The target is Cas6, a CRISPR-associated endoribonuclease that cuts precursor CRISPR RNA.

Target sequence: MLVEQIELLKKPEFKEKMKMRTMSPVSASIKREVDGKLKIWDLGPGDERFYESVQKNLVNKYVSFYGDYDGSNWVRLRPDMSSAKRRRIEIKRDFHRGYMMEFEMEADARLLEFAYYCGLGERNSMGFGMVKLNNGIK

The binder is an antibody Fv, numbered sequentially along each chain, and starts as: VH: DVKLVESGGGLVKPGGSLKLSCAASGFTISSYYMSWVRQTPEKRLEWVAIIAKKSGNTYYSDSVKGRFTISRDNAKNTLYLQMSSLKSEDTAMYYCTRAQSPRGLGLVLGYWGQGTSVTVSS VL: DIQMTQSPASLSASVGETVTITCRASGNIIPFLAWYQQKQGKSPQLLVYNADSLEDGVPSRFSGSGSGTQYSLKINSLQPEDFGSYYCQHTLKIPLTFGGGTKLEIK

This is the structural model for those sequences.
Amino acid sequence: MLVEQIELLKKPEFKEKMKMRTMSPVSASIKREVDGKLKIWDLGPGDERFYESVQKNLVNKYVSFYGDYDGSNWVRLRPDMSSAKRRRIEIKRDFHRGYMMEFEMEADARLLEFAYYCGLGERNSMGFGMVKLNNGIK
Amino acid sequence: DVKLVESGGGLVKPGGSLKLSCAASGFTISSYYMSWVRQTPEKRLEWVAIIAKKSGNTYYSDSVKGRFTISRDNAKNTLYLQMSSLKSEDTAMYYCTRAQSPRGLGLVLGYWGQGTSVTVSS
Amino acid sequence: DIQMTQSPASLSASVGETVTITCRASGNIIPFLAWYQQKQGKSPQLLVYNADSLEDGVPSRFSGSGSGTQYSLKINSLQPEDFGSYYCQHTLKIPLTFGGGTKLEIK
């Protein structure tokens, strides 16, 4: 009886450097004004701004959840570019690009654990940016 | 030993003001998220306000935003709730709580005071 | 904002019985759920955090479980001191919300 509950709620240990993979596409974007209108461009892992966007989003999201963050803001994602695949996702009549990938992530352990439970990038409430540990054991 | 003691409750008329205090002992108040939670006469629990430990940023439920102010005095190790423009639906037992974030995530209300009663009535 | 739906609202049971109280969140909160016990005339006290972790001093007859949006508190072999009210609360993020409570009474 209790054994089934323990197995269902298995919780990983989190370190400052871990291998991960996406379970749903990571979404990151920028807004630019073109001809007086805001346009949205999706960012991919080949663009340096993708990593800046994901880092800023993660820290800002943590602060929006808990009102405070006192650790290092430094976050590094190192994708396996051969694993990177673009996915196009429709949200309320708009299409957004996200990326599936395997990657290594370095950050404060709290930010790593936060990413594991709450996701990377934008639109996590709609299912984007869900990740799992990728240490060769599921 | 962690102890939270609320005071300052009472009977007030609608539109009135009241300031609640929570004297903390056994820990340093600025090292923890501190929160107010109220229990209505119908026994429902409602989160009211929270103050973050490092930044001191404050957050409020929509039902009290603009009318209540959470604050702390670190020198006195005391949490406050200034209540203004009180309404009958603010009638409740008000609890001071210390929140904790296991492994830095989540907001768990690990310690509760005994409560102080606020009645808003004509 | 995440809403918590708790059932049943009240429950009658005898000493020695096993009972289960359930809580549903309007969105995925795993594992960020806490359970509180409130005895008659007392303030709430933390029983369980992170869905299945017992707070220090809580008897092992209490157990929490669940994932995603569905969570349960189980009390094995009820004791007289277990009667009272129980509340769930998501701990995921601000704003915090509670379930409506379950009053556990002696049959």

The target site combines helical residues, including aromatic Y62, F65, Y66, F114 and Y117 and charged R110 and E113, with loops bearing K11, E13, G67, D68 and D70. All structures and effects here come from computational assessment of the interface, not from experiments.

Q: What does heavy-chain G106N, in CDR-H3, do to the starting design?

A: The modelled interface deteriorates sharply. The glycine backbone hydrogen-bonds to target Y66, whereas the asparagine candidate cannot be placed reliably. There may be no room for a side chain here.

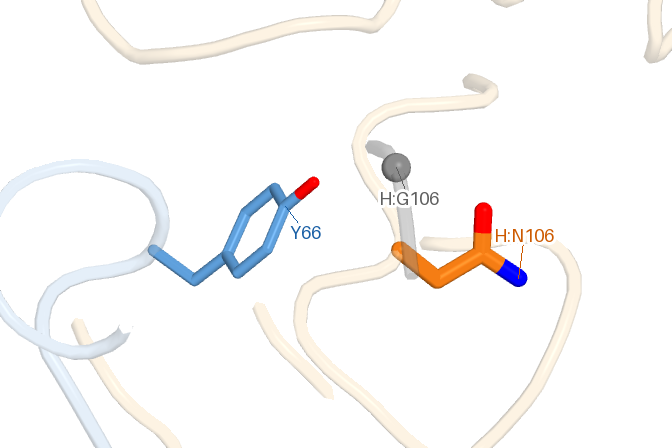
Heavy-chain G106N is overlaid on the earlier pose, with the old residue gray, the new one orange and target Y66 blue. Dashes in these pictures mark polar contacts in a single prediction; only those that persist from model to model count as bonds in the text.

Q: How does heavy-chain Y33F, in CDR-H1, fare?

A: It scores below the starting design. Both rings rest against target Y66 and D68, but only tyrosine has a hydroxyl to bond with the Y66 backbone. Losing that bond probably explains the cost.

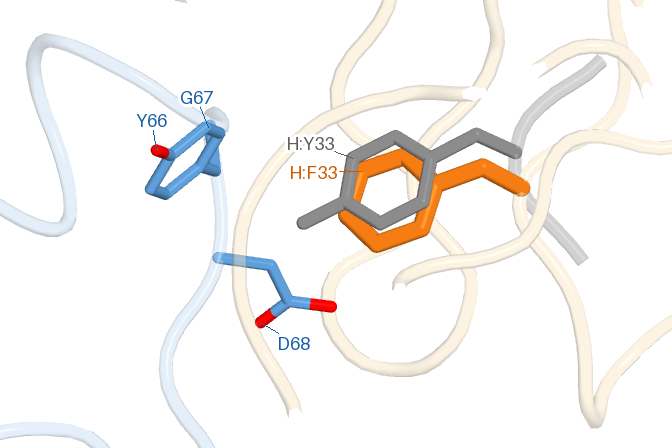
Heavy-chain Y33F is shown with target Y66, G67 and D68.

Q: What follows from heavy-chain L105K, in CDR-H3?

A: It is predicted to diminish binding greatly. Leucine nestles among target Y62, E113 and F114, while lysine yields no dependable pose. Despite the nearby glutamate, this largely aromatic pocket seems ill suited to a charge.

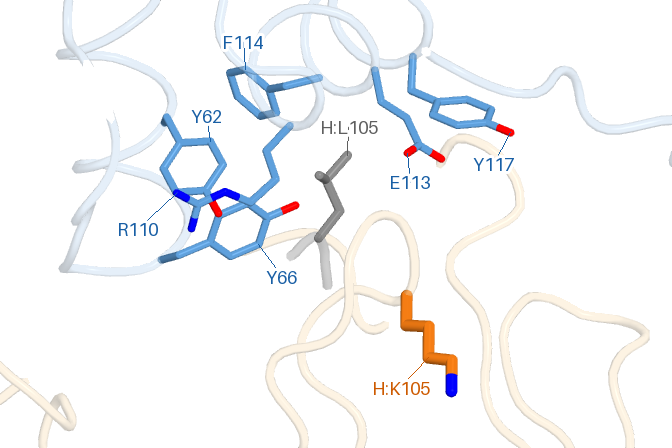
Heavy-chain L105K is overlaid on the earlier pose among target Y62, Y66, R110, E113, F114 and Y117.

Q: What about light-chain K93E, in CDR-L3?

A: This candidate is a poorer predicted binder. Lysine lies against target F65, and with glutamate the binder's placement becomes uncertain. Lysine's longer hydrocarbon stem may suit the ring better, though the charge reversal could also matter.

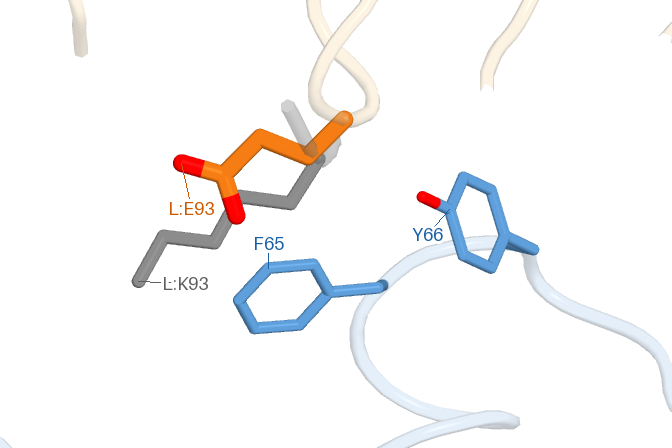
Light-chain K93E appears beside target F65 and Y66.

Q: How does heavy-chain G104S, in CDR-H3, compare with the running best?

A: It scores far below it. The glycine backbone forms a hydrogen bond with target Y62, but serine gives no trustworthy model of the complex. The loop may need a turn that glycine makes most easily.

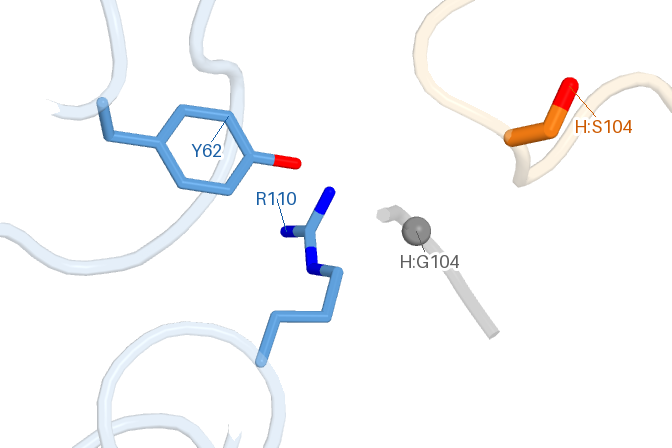
Heavy-chain G104S is superimposed on the earlier pose near target Y62 and R110.

Q: What is the effect of light-chain D52H, in CDR-L2?

A: Predicted binding is about unchanged, and the starting design remains the running best. Aspartate contacts target L9 and forms a salt bridge with K11, whereas histidine only grazes L9. Hydrogen bonds from heavy-chain R103 to target P12 and from heavy-chain G106 to target Y66 also disappear. The contacts do not explain why these losses cost so little.

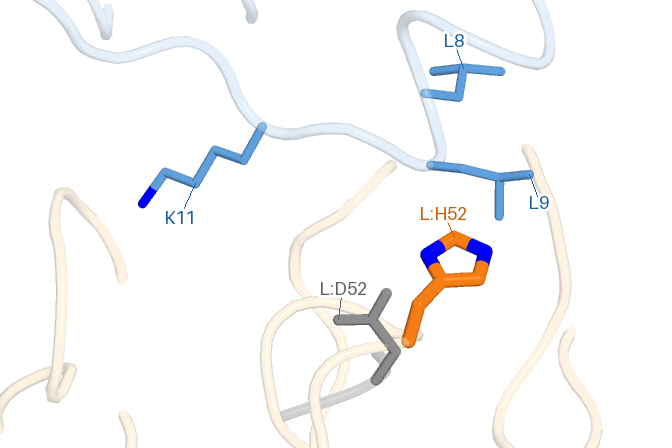
Light-chain D52H is shown with target L8, L9 and K11.

Q: What happens with light-chain L92D, in CDR-L3?

A: It is predicted to destabilize the complex severely. Leucine leans on target F65 while its backbone bonds to Y66, and aspartate leaves no credible pose. A short, charged side chain is probably a poor cover for this aromatic surface.

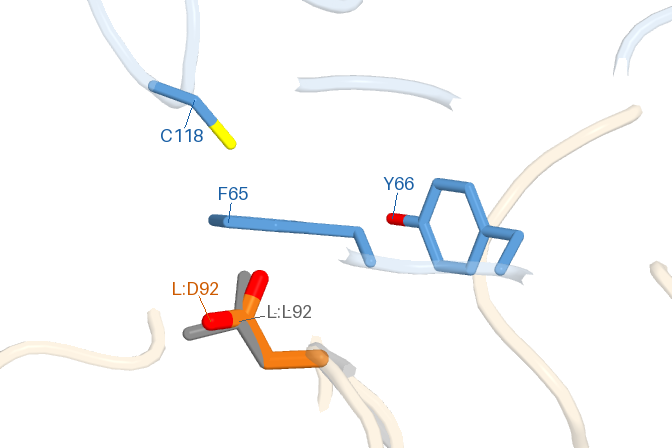
Light-chain L92D is overlaid on the earlier pose beside target F65, Y66 and C118.

Q: How does heavy-chain G104Y, in CDR-H3, turn out?

A: The modelled interface deteriorates steeply. Glycine brings its backbone up to target Y62, but the tyrosine candidate has no reliable placement. Since small serine and bulky tyrosine both fare badly, having a side chain at all may be the difficulty.

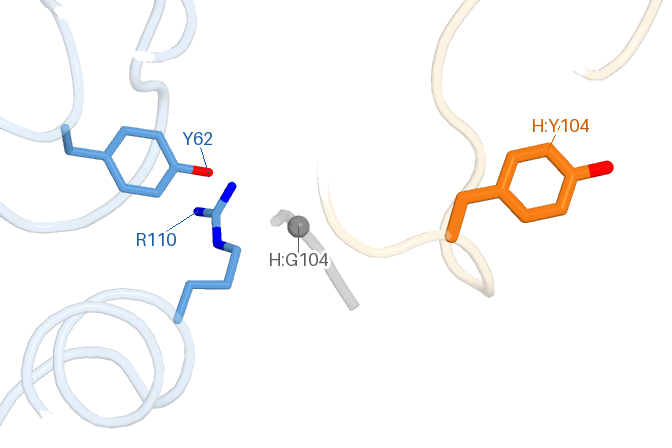
Heavy-chain G104Y is laid onto the earlier pose with target Y62 and R110.

Q: What does heavy-chain R103K, in CDR-H3, do?

A: It is predicted to boost binding, and this candidate becomes the running best. Arginine forms a salt bridge with target E113 and a hydrogen bond to the P12 backbone, while lysine has no consistent partner in this model. Nearby, the heavy-chain L105 backbone gains a hydrogen bond to target E113, and heavy-chain G106 loses its bond to target Y66. Removing the broad arginine tip may free E113 to engage the loop's backbone.

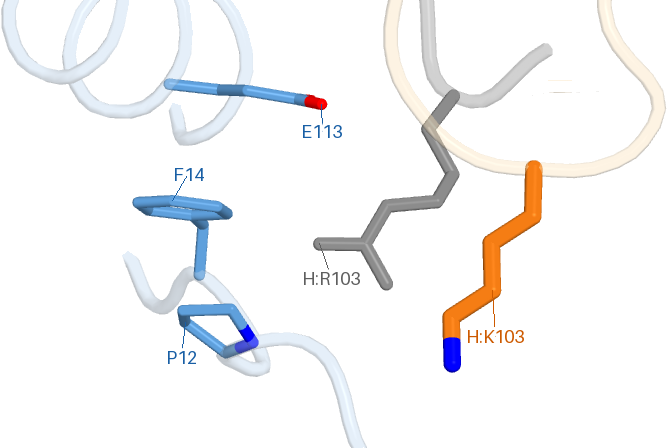
Heavy-chain R103K appears with target P12, F14 and E113.

Q: With R103K carried forward, what comes of heavy-chain G106S, in CDR-H3?

A: The result is a far poorer predicted binder. Glycine now only brushes target Y66, yet serine leaves the binder without a convincing pose. Glycine's value therefore seems to lie in its size or flexibility more than in its earlier hydrogen bond.

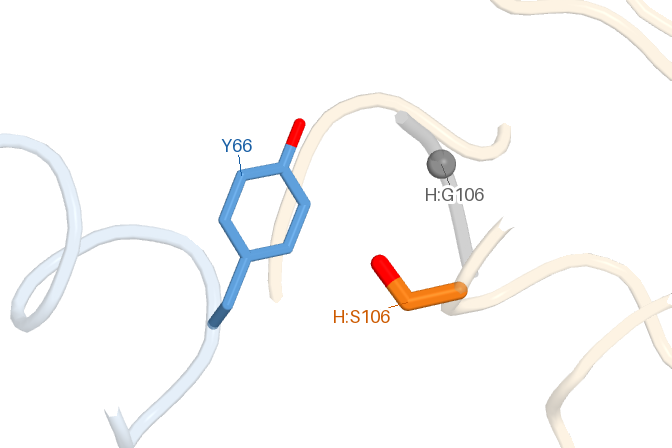
Heavy-chain G106S is superimposed on the earlier pose beside target Y66.

Q: How does heavy-chain L107M, in CDR-H3, compare?

A: It scores below the running best. Both side chains sit against target Y66, so the contacts alone do not explain the difference. Branched leucine may fit the ring more snugly than flexible methionine.

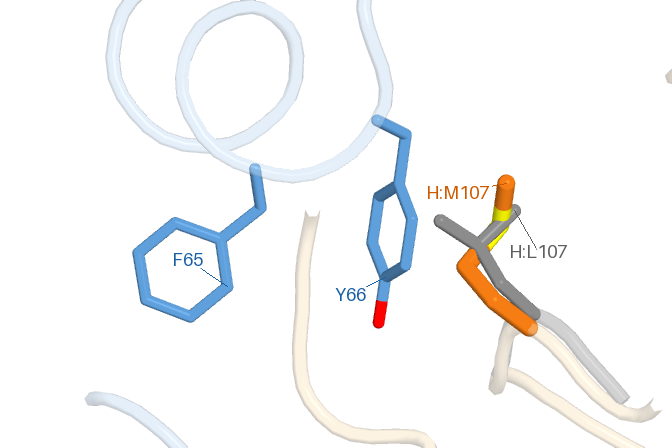
Heavy-chain L107M is shown with target F65 and Y66.

Q: What is the result of heavy-chain K53A, in CDR-H2?

A: It is predicted to diminish binding sharply. In the running best, lysine forms a salt bridge with target D70, although it also lies near the positive R110. Alanine gives no dependable pose, suggesting that the attraction to D70 outweighs any repulsion.

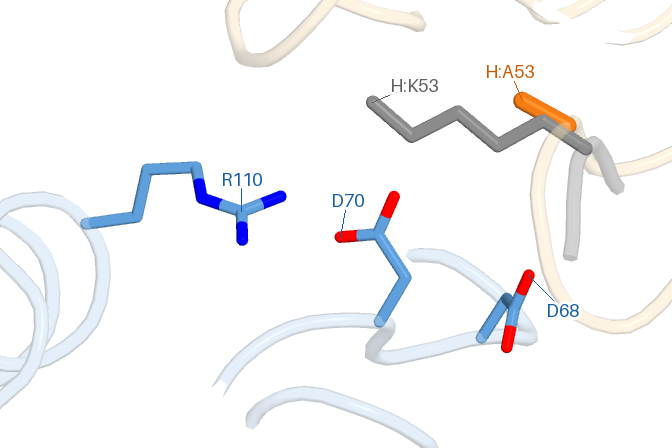
Heavy-chain K53A is overlaid on the earlier pose near target D68, D70 and R110.

Q: How does heavy-chain G106A, in CDR-H3, fare?

A: It scores far below the running best. Glycine makes only glancing contact with target Y66, yet adding a methyl group leaves the binder's position uncertain. With asparagine, serine and alanine all costly, this spot probably needs glycine's small size or its backbone freedom.

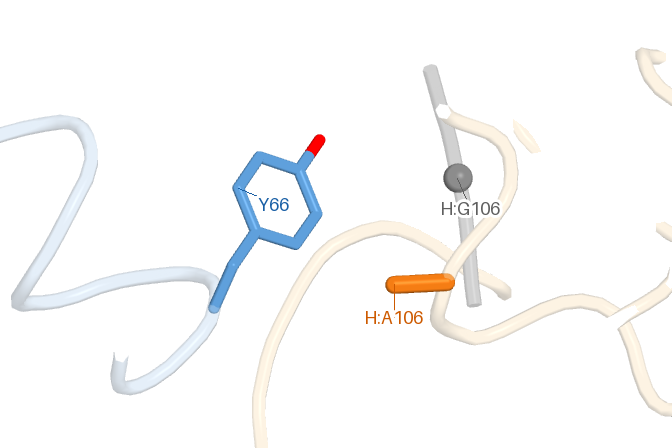
Heavy-chain G106A is laid onto the earlier pose next to target Y66.

Q: What happens with light-chain I30F, in CDR-L1?

A: The modelled interface improves, and the substitution joins heavy-chain R103K in the running best. Isoleucine scarcely reaches target Y117, whereas phenylalanine packs against it. Neighbouring light-chain P31 also picks up contact with target K11. The larger, aromatic side chain plausibly fills a gap beside the tyrosine.

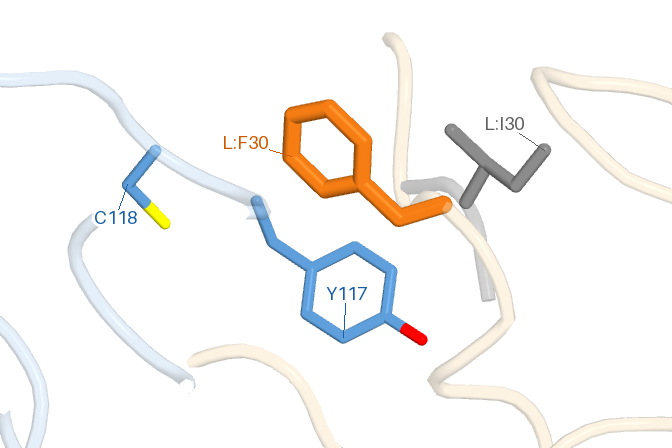
Light-chain I30F is shown with target Y117 and C118.

Q: What is the effect of heavy-chain K53R, in CDR-H2?

A: This candidate is a poorer predicted binder than the running best. Arginine keeps the salt bridge with target D70 and also rests against it, while remaining near R110. Heavy-chain S55 gains a hydrogen bond to target D68, but the heavy-chain K54 backbone loses its own. A salt bridge that heavy-chain K103 makes with target E13 in the running best also disappears. The bulkier tip may shift the loops enough to outweigh the added contacts.

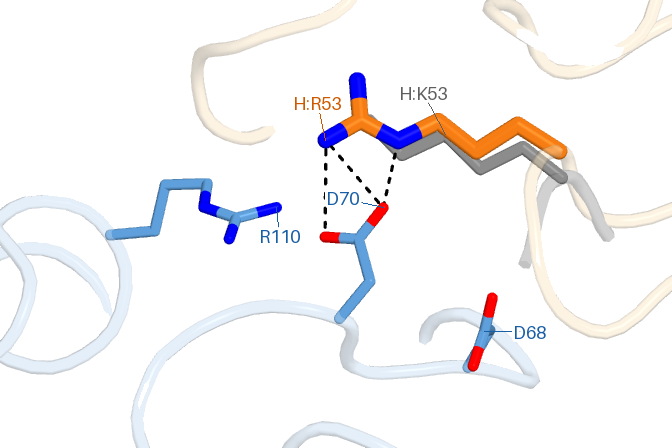
Heavy-chain K53R appears with target D68, D70 and R110.

Q: What follows from heavy-chain Q100L, in CDR-H3?

A: It is predicted to destabilize the complex greatly. Neither glutamine nor leucine touches the target consistently, yet the binder takes a different pose. Direct contacts do not explain this, but glutamine may help hold the loop in shape.

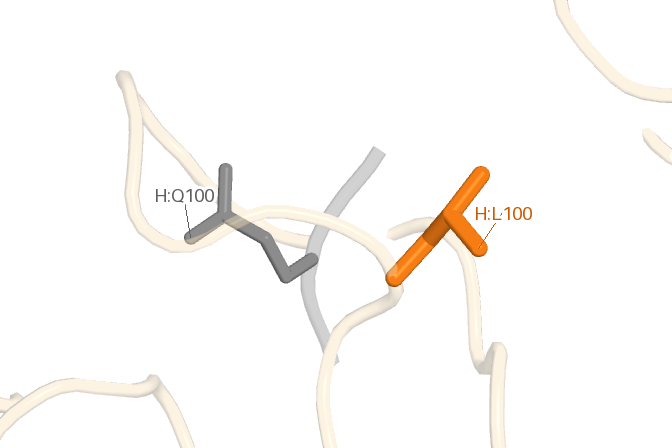
Heavy-chain Q100L is shown with the old binder laid onto the new pose and no target residue close enough to draw.

The best design overall carries heavy-chain R103K + light-chain I30F. It scores far above the starting design, and its interface is predicted with moderate confidence.

Final sequence: VH: DVKLVESGGGLVKPGGSLKLSCAASGFTISSYYMSWVRQTPEKRLEWVAIIAKKSGNTYYSDSVKGRFTISRDNAKNTLYLQMSSLKSEDTAMYYCTRAQSPKGLGLVLGYWGQGTSVTVSS VL: DIQMTQSPASLSASVGETVTITCRASGNIFPFLAWYQQKQGKSPQLLVYNADSLEDGVPSRFSGSGSGTQYSLKINSLQPEDFGSYYCQHTLKIPLTFGGGTKLEIK

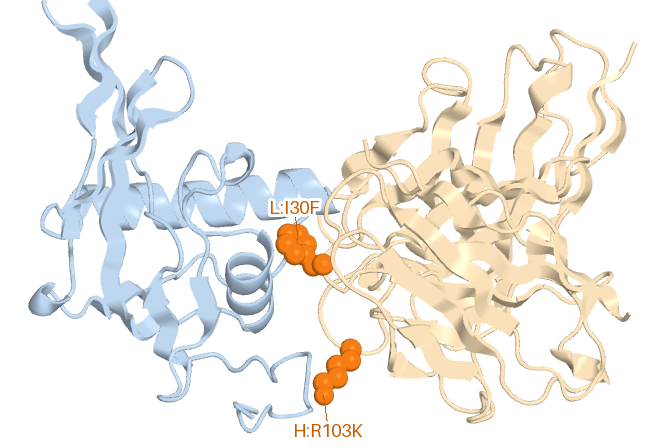
The whole final complex shows the target in pale blue and the binder in pale orange, with heavy-chain K103 and light-chain F30 as orange spheres.

The predictions favor a binder that covers the target's aromatic residues with nonpolar surface. Heavy-chain L105 sits among target Y62, Y66 and F114, and heavy-chain L107 lies against Y66. Light-chain L92, K93 and I94 cover target F65 and Y66, while light-chain F30, P31 and F32 gather around target Y117. Polar contacts frame this core: the hydroxyl of heavy-chain Y33 bonds to the target backbone, and heavy-chain K53 and K103 pair with target D70 and E13, with lysine preferred over arginine at both positions. The salt bridge from light-chain D52 to target K11 appears less important, at least in the starting design.

The predictions also favor keeping heavy-chain G104, G106 and Q100, probably for the fit and shape of CDR-H3. They argue against side chains at those glycines, charges in place of heavy-chain L105 or light-chain L92, glutamate at light-chain 93, methionine at heavy-chain 107, and removing either the hydroxyl of heavy-chain Y33 or the charge of heavy-chain K53.